The starting design is an 86-residue minibinder that lays its second and third helices against a STAS/SEC14 domain-containing protein from Sphingomonas.

Target: MSSANYSIDVDPSRDLVRVRLSGFFTTEEIDHFEAELQREHRRLGCSRRGGPLTLNDLTGMSIQSQEVLARWDEFLRNPTHRSRRLALVVASALGRMQLQRIIGDRNARVFTDATEAEEWLFSGGEASAS

Starting design: SFRANVKKFGLGEKTNAEAREALKEAYKKTDAIFDEAHNLQKMLAEDPSLSEGDIKQIRKRMAELEAMAADQVRFVTATKRVIAMR

Computed backbone of the complex, before any changes:
């Protein structure tokens, strides 16, 4: 089976967390990623600010199974690692459609262009769910 | 565009309750699209027995699913915006 890959790069000077996800995740792999993300949030001390700015590059993600999508929904709802602004970059309508299912009303926005995503993250305007 | 999608999908003719019901139906349709796309992507990634012809057919079907998903994304996006504006 194709394994999941992820990376988390933190820029404390901009209060920015860059995440890249790729492949097919299992629920256990999401648990591991979540634990690592929570450690980085603690190191940033960003909880009192409502979380960091987060750029999620999802362009390498495969279409996840329904079980795994439910786990991603649970992940995104967890306030322990919330972001005060969340930009998600997708490559396809299929990926966007899966993401729209779970993104909800949080301060998050979906893009197909990483440059636009970064511009939005640092603009200070209110996010609109798309 | 948003205005074009409002016209295309008849969203001006819907109450918010009708629009929310339409979203539920869209999610049922997209579950089937997700399941098929997921299975096809796993075949491409993991099945070494696929012929070149098999791969071509799978990629053709993936393109069809992508087009269906694009239409559903436009529908869901426009419908949510109409509900929010009211």
């Amino acid at each position: 089976m194709s394994s999941a890959n992820y990376s988390i790069d933190v820029d404390p000077s901009r209060d920015l967390v860059r995440v890249r996800l790729s492949g097919f995740f299992t629920t256990e792999e999401i648990d591991h990623f979540e634990a690592e993300l929570q450690r980085e949030h603690r190191r940033l001390g960003c909880s009192r600010r409502g979380g960091p700015l987060t750029l999620n590059d999802l362009t390498g993600m495969s279409i996840q199974s329904q079980e795994v999508l439910a786990r991603w929904d649970e992940f995104l709802r967890n306030p322990t690692h919330r972001s005060r602004r969340l930009a998600l970059v997708v490559a396809s309508a299929l990926g966007r459609m899966q993401l729209q299912r779970i993104i909800g009303d949080r301060n998050a926005r979906v893009f197909t262009d990483a440059t636009e995503a970064e511009e939005w993250l640092f603009s200070g305007g209110e996010a609109s769910a798309s | 565009s948003f205005r074009a999608n409002v016209k295309k999908f008849g969203l001006g003719e819907k109450t918010n309750a009708e629009a929310r019901e339409a979203l539920k139906e869209a999610y049922k349709k997209t579950d089937a699209i997700f399941d098929e796309a997921h299975n096809l992507q796993k075949m491409l990634a993991e099945d070494p027995s696929l012929s070149e012809g098999d791969i071509k057919q799978i990629r053709k079907r993936m393109a069809e699913l992508e087009a269906m998903a694009a239409d559903q994304v436009r529908f869901v996006t426009a419908t949510k915006r109409v509900i929010a504006m009211r």

Helix 2 runs from the target's helical Met97 and Arg101 to the loops bearing Phe24 and Ser62 to Ser65. Helix 3 lies beside it, over target residues Ser92 to Met97. All structures and binding outcomes here come from a predictive model, and none has been measured experimentally.

## Trial 1: Positions 27, 30 and 69

With Tyr27→Glu and Thr30→Tyr in helix 2 and Ala69→Phe in helix 3, the design scores far below the start. Glu27 gains a salt bridge to target Arg101, but Tyr30 loses threonine's hydrogen bond to that residue. Phe69 shifts from target Ala93 toward Met97, and the binder's Glu66 loses its hydrogen bond to the Ala93 backbone. The added rings may crowd a close fit.

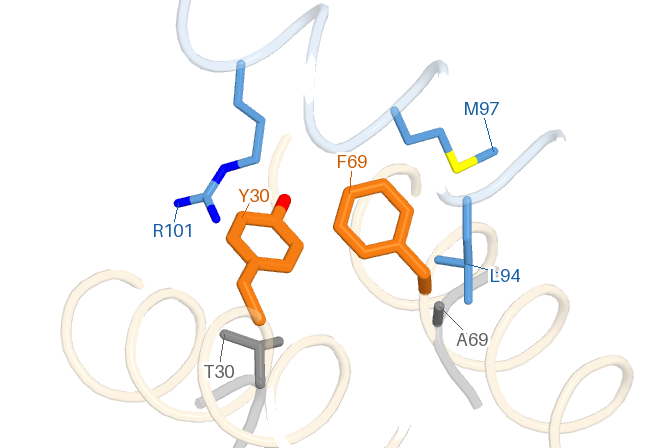
Ala69→Phe and Thr30→Tyr near target Leu94, Met97 and Arg101, with the old binder laid onto the new pose (old side chains gray, new orange, target blue). In every panel, a dashed line is a polar contact in that particular model; the text follows the consensus of the predictions, so the two can differ.

## Trial 2: Positions 46 and 66

Glu46→Asp in helix 2 and Glu66→Arg in helix 3 are expected to reduce affinity sharply. Asp46 gains a backbone hydrogen bond at target Ser2, but Arg66 loses glutamate's bonds to the backbone of target Ala93 and Leu94. A carboxylate can accept bonds from exposed amides at the start of a helix, whereas arginine cannot, which probably matters here.

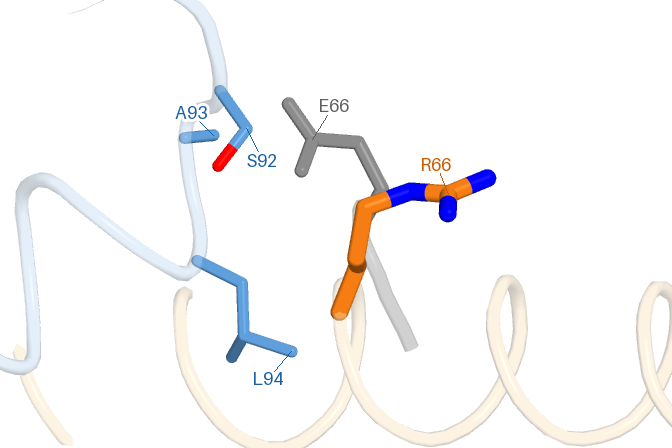
Glu66→Arg beside target Ser92, Ala93 and Leu94.

## Trial 3: Positions 65 and 69

Leu65→Val and Ala69→Ser, both in helix 3, give what is expected to be a much weaker binder. Position 65 only grazes target Leu94 either way, while positions 66 and 69 both stop packing against target Ala93. A hydroxyl may suit this nonpolar patch poorly, and both replacements are less helix-forming.

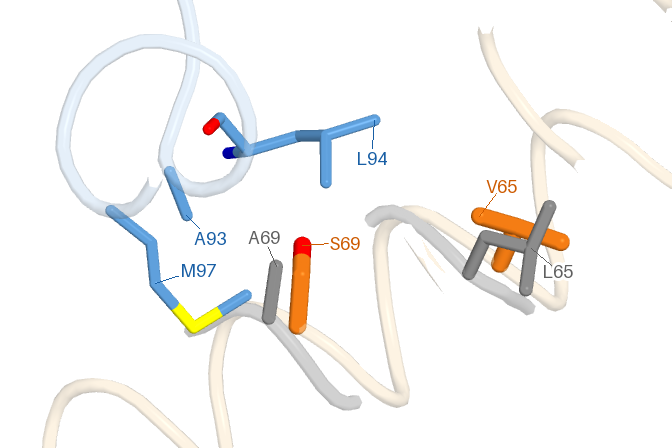
Ala69→Ser and Leu65→Val near target Ala93, Leu94 and Met97.

## Trial 4: Positions 31, 38 and 46

Three changes in helix 2, Asp31→Glu, His38→Glu and Glu46→Leu, are expected to hurt badly. Glu31 keeps the salt bridge to target Arg101 but loses a hydrogen bond with target Gln66, and Leu46 makes no lasting contact. Glu38 gives up histidine's packing against target Phe24 and Gln64 and its bond to the Ile63 backbone, plausibly the costliest loss.

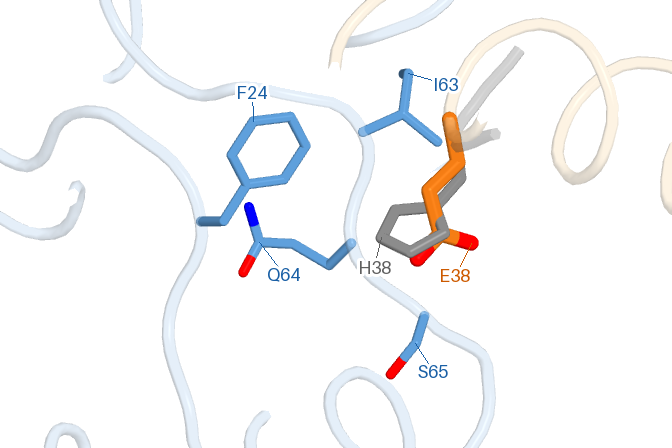
His38→Glu against target Phe24, Ile63, Gln64 and Ser65.

## Trial 5: Positions 33, 46 and 69

The variant with Ile33→Val and Glu46→Phe in helix 2 and Ala69→Arg in helix 3 scores far below the start. It cannot be placed reliably on the target, so its contacts are unknown. Ile33 and Glu46 were peripheral, so suspicion falls on putting a long, charged side chain where alanine met target Ala93 and Leu94.

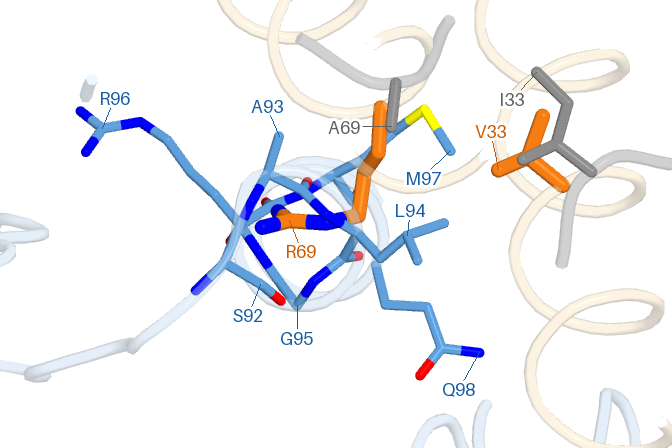
Ala69→Arg and Ile33→Val, laid onto the earlier pose beside target Ser92 to Gln98.

## Trial 6: Positions 73 and 76

Val73→Ala and Val76→Thr in helix 3 leave the predicted affinity essentially unchanged. Ala73 keeps target Met97 but no longer reaches Arg96, and Thr76 loses a glancing contact with target Gln100. Neither valine appears essential in this setting, and the start remains the running best.

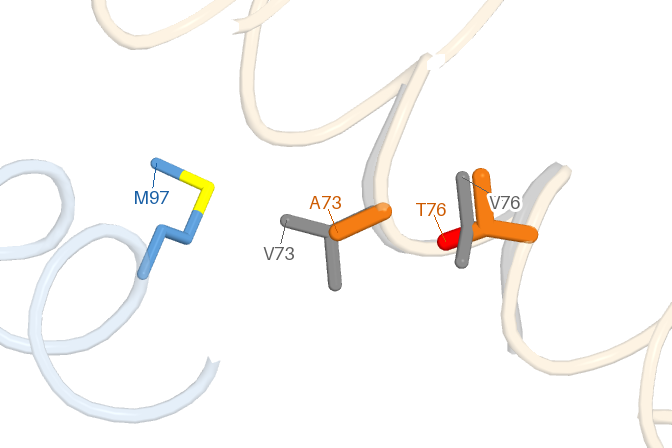
Val73→Ala and Val76→Thr near target Met97, with the old binder laid onto the new pose.

## Trial 7: Positions 38 and 69

Pairing His38→Val in helix 2 with Ala69→Trp in helix 3 is expected to weaken binding greatly. No dependable pose emerges. Either change could be responsible: valine lacks histidine's reach and polar groups for the target's Ile63 loop, and tryptophan may not fit against target Ala93 and Leu94.

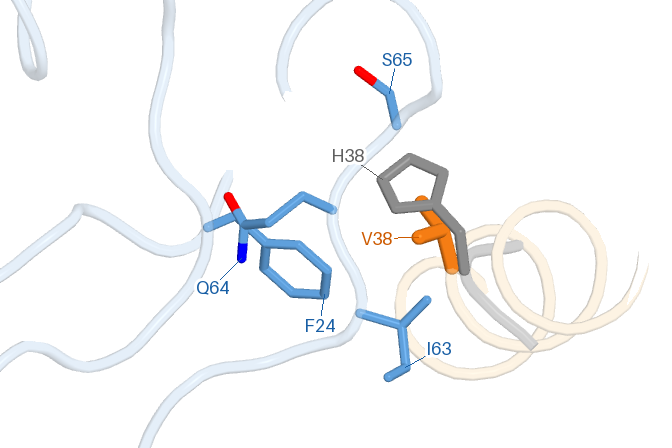
His38→Val, laid onto the earlier pose beside target Phe24, Ile63, Gln64 and Ser65.

## Trial 8: Positions 33 and 34

Ile33→Gly and Phe34→Met in helix 2 are expected to enhance affinity, and both enter the running best. Gly33 loses a marginal contact with target Leu94. Position 34 moves from target Met97 and Gln98 to Leu94 and Met97, while the binder's Val76 reaches Met97 and its Lys80 bonds to the target's Gln100 backbone. Flexible methionine may settle here better than a rigid ring, although the changes are not tested separately.

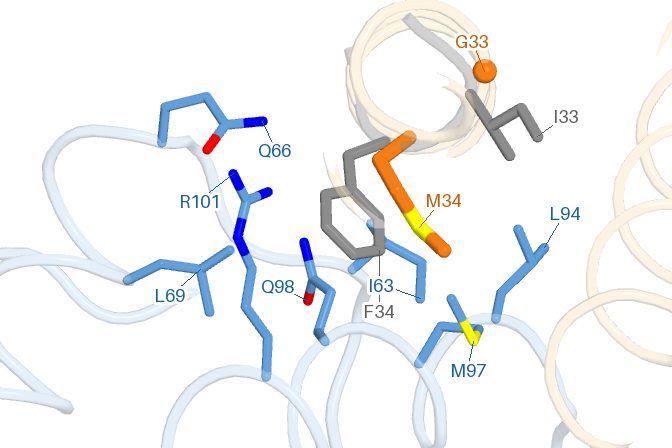
Phe34→Met and Ile33→Gly among target residues including Leu69, Leu94, Met97 and Gln98.

## Trial 9: Position 46

Glu46→Met in helix 2 scores level with the running best and is not kept. Methionine packs against target Met1 and Phe24, where glutamate had no stable contact. Extra packing at this edge seems to count for little.

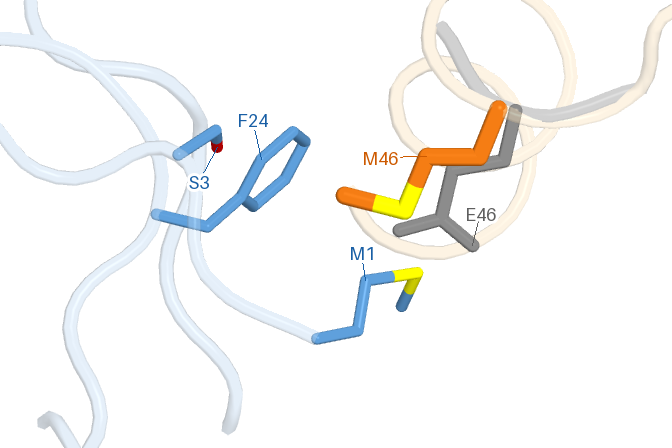
Glu46→Met near target Met1, Ser3 and Phe24.

## Trial 10: Position 30

Thr30→Gln in helix 2 is expected to help, and it is carried forward. Both side chains pack against target Met97, so the direct contacts do not explain the gain. Nearby, the binder's Tyr27 regains a backbone hydrogen bond with target Arg101, and Met34 exchanges target Leu94 for Leu69. Glutamine, more at home in a helix than threonine, may seat this segment better.

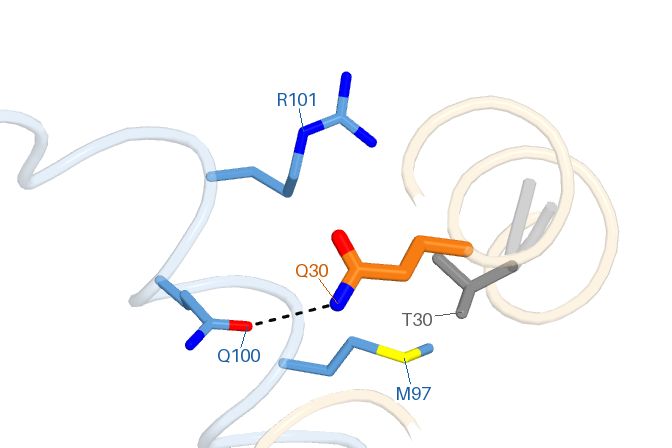
Thr30→Gln beside target Met97, Gln100 and Arg101.

## Trial 11: Positions 37 and 46

With Ala37→Leu and Glu46→Ser in helix 2, the design is expected to be a far weaker binder. The model finds no convincing placement. Glu46 touched only the target's terminal Met1, whereas Ala37 sat between target Ile63 and Leu94, a space that may be too tight for leucine.

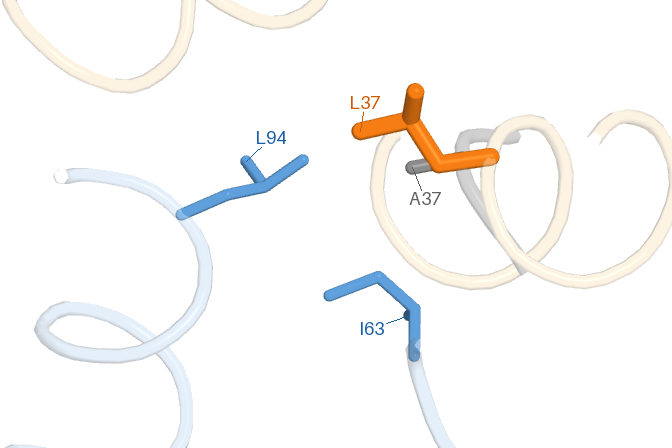
Ala37→Leu beside target Ile63 and Leu94.

## Trial 12: Positions 46, 73 and 77

Glu46→Ser in helix 2, with Val73→Ala and Thr77→Val in helix 3, scores below the running best. Ser46 just brushes target Met1. Ala73 loses valine's contacts with target Arg96, Met97 and Gln100, and Val77 lacks the hydroxyl that bonded to Gln100. Since Ala73 was tolerated earlier, the cost may come from Val77 or from loosening both positions together.

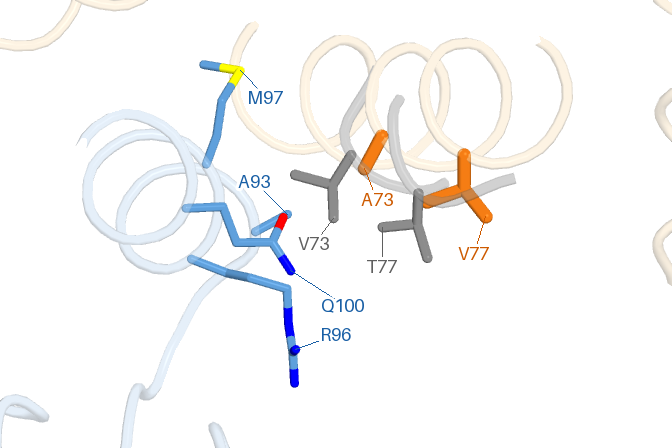
Val73→Ala and Thr77→Val near target Ala93, Arg96, Met97 and Gln100.

## Trial 13: Positions 27, 30 and 42

Tyr27→Phe, Gln30→Glu and Lys42→Val, all in helix 2, are expected to reduce affinity. Glu30 and Val42 keep their predecessors' packing against target Met97 and Phe24, respectively. Phe27 spreads onto target Met97 and Gln100 but loses the backbone hydrogen bond with Arg101. That loss, or a charge beside nonpolar Met97, might account for the decline.

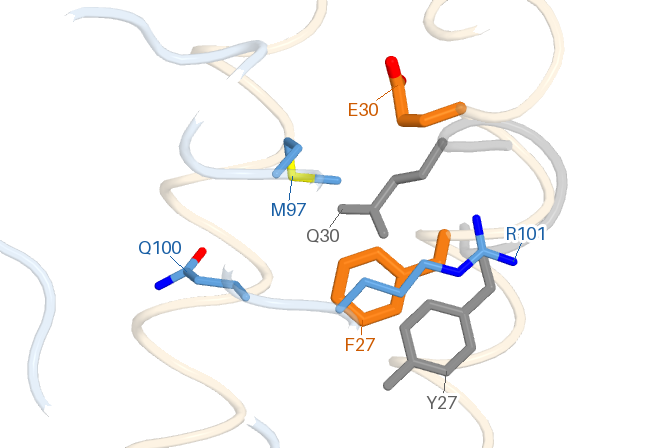
Tyr27→Phe and Gln30→Glu near target Met97, Gln100 and Arg101.

## Trial 14: Positions 33, 71 and 73

Gly33→Ile in helix 2, with Asp71→Glu and Val73→Asn in helix 3, scores above the running best and replaces it. The restored Ile33 now packs against target Met97, while position 71 stays clear of the target. Asn73 keeps target Arg96 and Met97 and adds a hydrogen bond to the Ala93 backbone, though helix 3 gives up contacts with Gln100. The new bond and a firmer helix without glycine could both contribute.

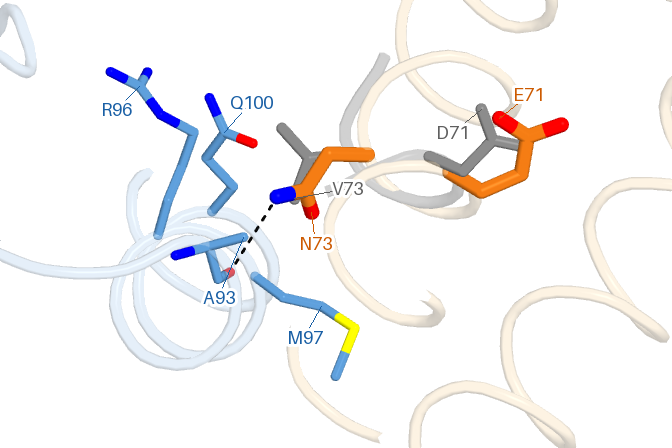
Val73→Asn and Asp71→Glu, with target Ala93, Arg96, Met97 and Gln100.

## Trial 15: Positions 37 and 46

Ala37→Lys and Glu46→Asp in helix 2 are expected to hurt severely. The complex has no trustworthy pose. Glu46 only skimmed target Ser2, so the likelier cause is lysine, which brings bulk and charge to the nonpolar space between target Ile63 and Leu94.

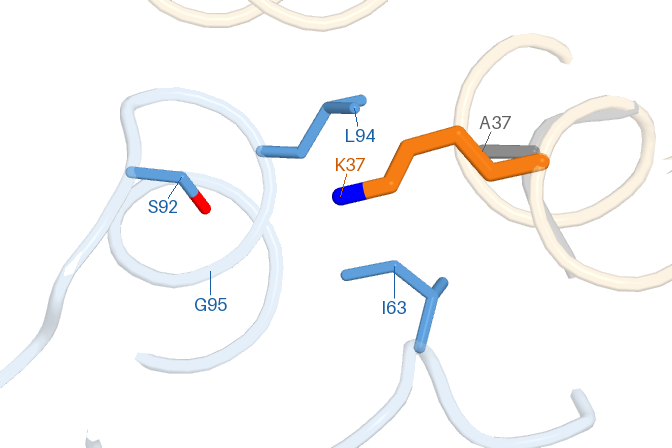
Ala37→Lys, laid onto the earlier pose beside target Ile63, Ser92, Leu94 and Gly95.

## Trial 16: Positions 62 and 70

Met62→Ile and Ala70→Ile in helix 3 make no appreciable difference to predicted binding, and neither is kept. Position 62 still only grazes target Leu94. Ile70 packs against target Ala93 more fully than alanine did, but the binder's Asn73 loses target Arg96, perhaps offsetting that gain.

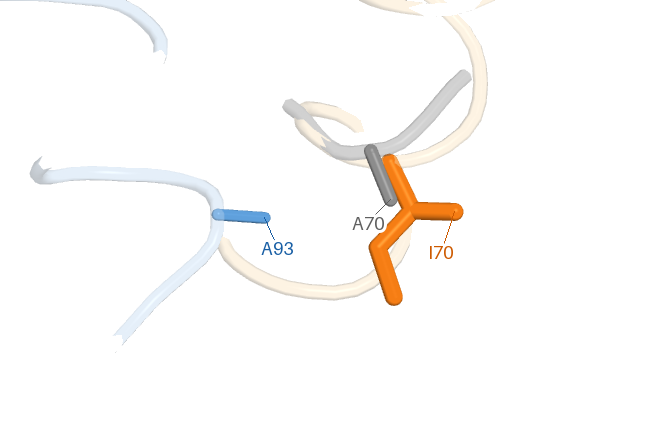
Ala70→Ile beside target Ala93.

## What the predictions favor

The best design comes from trial 14. It carries Thr30→Gln, Phe34→Met, Asp71→Glu and Val73→Asn, has a confidently modelled interface, and scores far above the start.

Final design: SFRANVKKFGLGEKTNAEAREALKEAYKKQDAIMDEAHNLQKMLAEDPSLSEGDIKQIRKRMAELEAMAAEQNRFVTATKRVIAMR

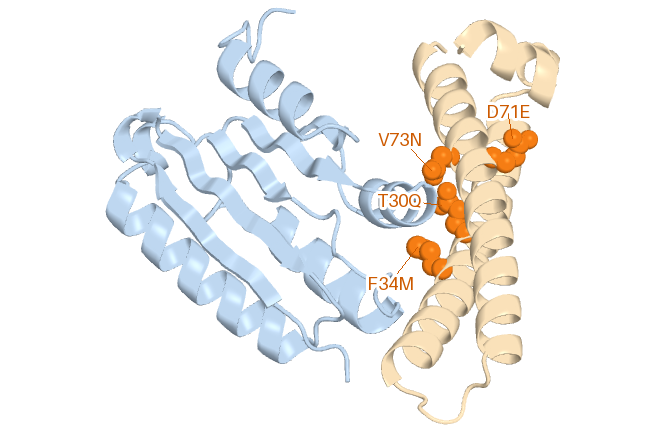
The final complex, with the target pale blue, the binder pale orange and the side chains that differ from the start as orange spheres.

The predictions favor nonpolar cover for target Met97, supplied by Ile33 and flexible Met34, with neutral Gln30 alongside. Polar groups surround this center. The binder's Tyr27, Gln30 and Asp31 engage target Arg101, and Asp35 bonds to target Gln66. The target's backbone offers further partners: Ile63 for the binder's His38 and Gln41, Ala93 and Leu94 for its acidic Glu66, and Ala93 for its Asn73.

Where the binder lies close over target Ile63, Ala93 and Leu94, the predictions favor alanine at positions 37 and 69. Larger or more polar residues there, replacement of His38, and charge reversal at position 66 are best avoided, although each is tested only alongside other changes. Added hydrophobic packing at the margins, at positions 46 and 70, brings no predicted benefit.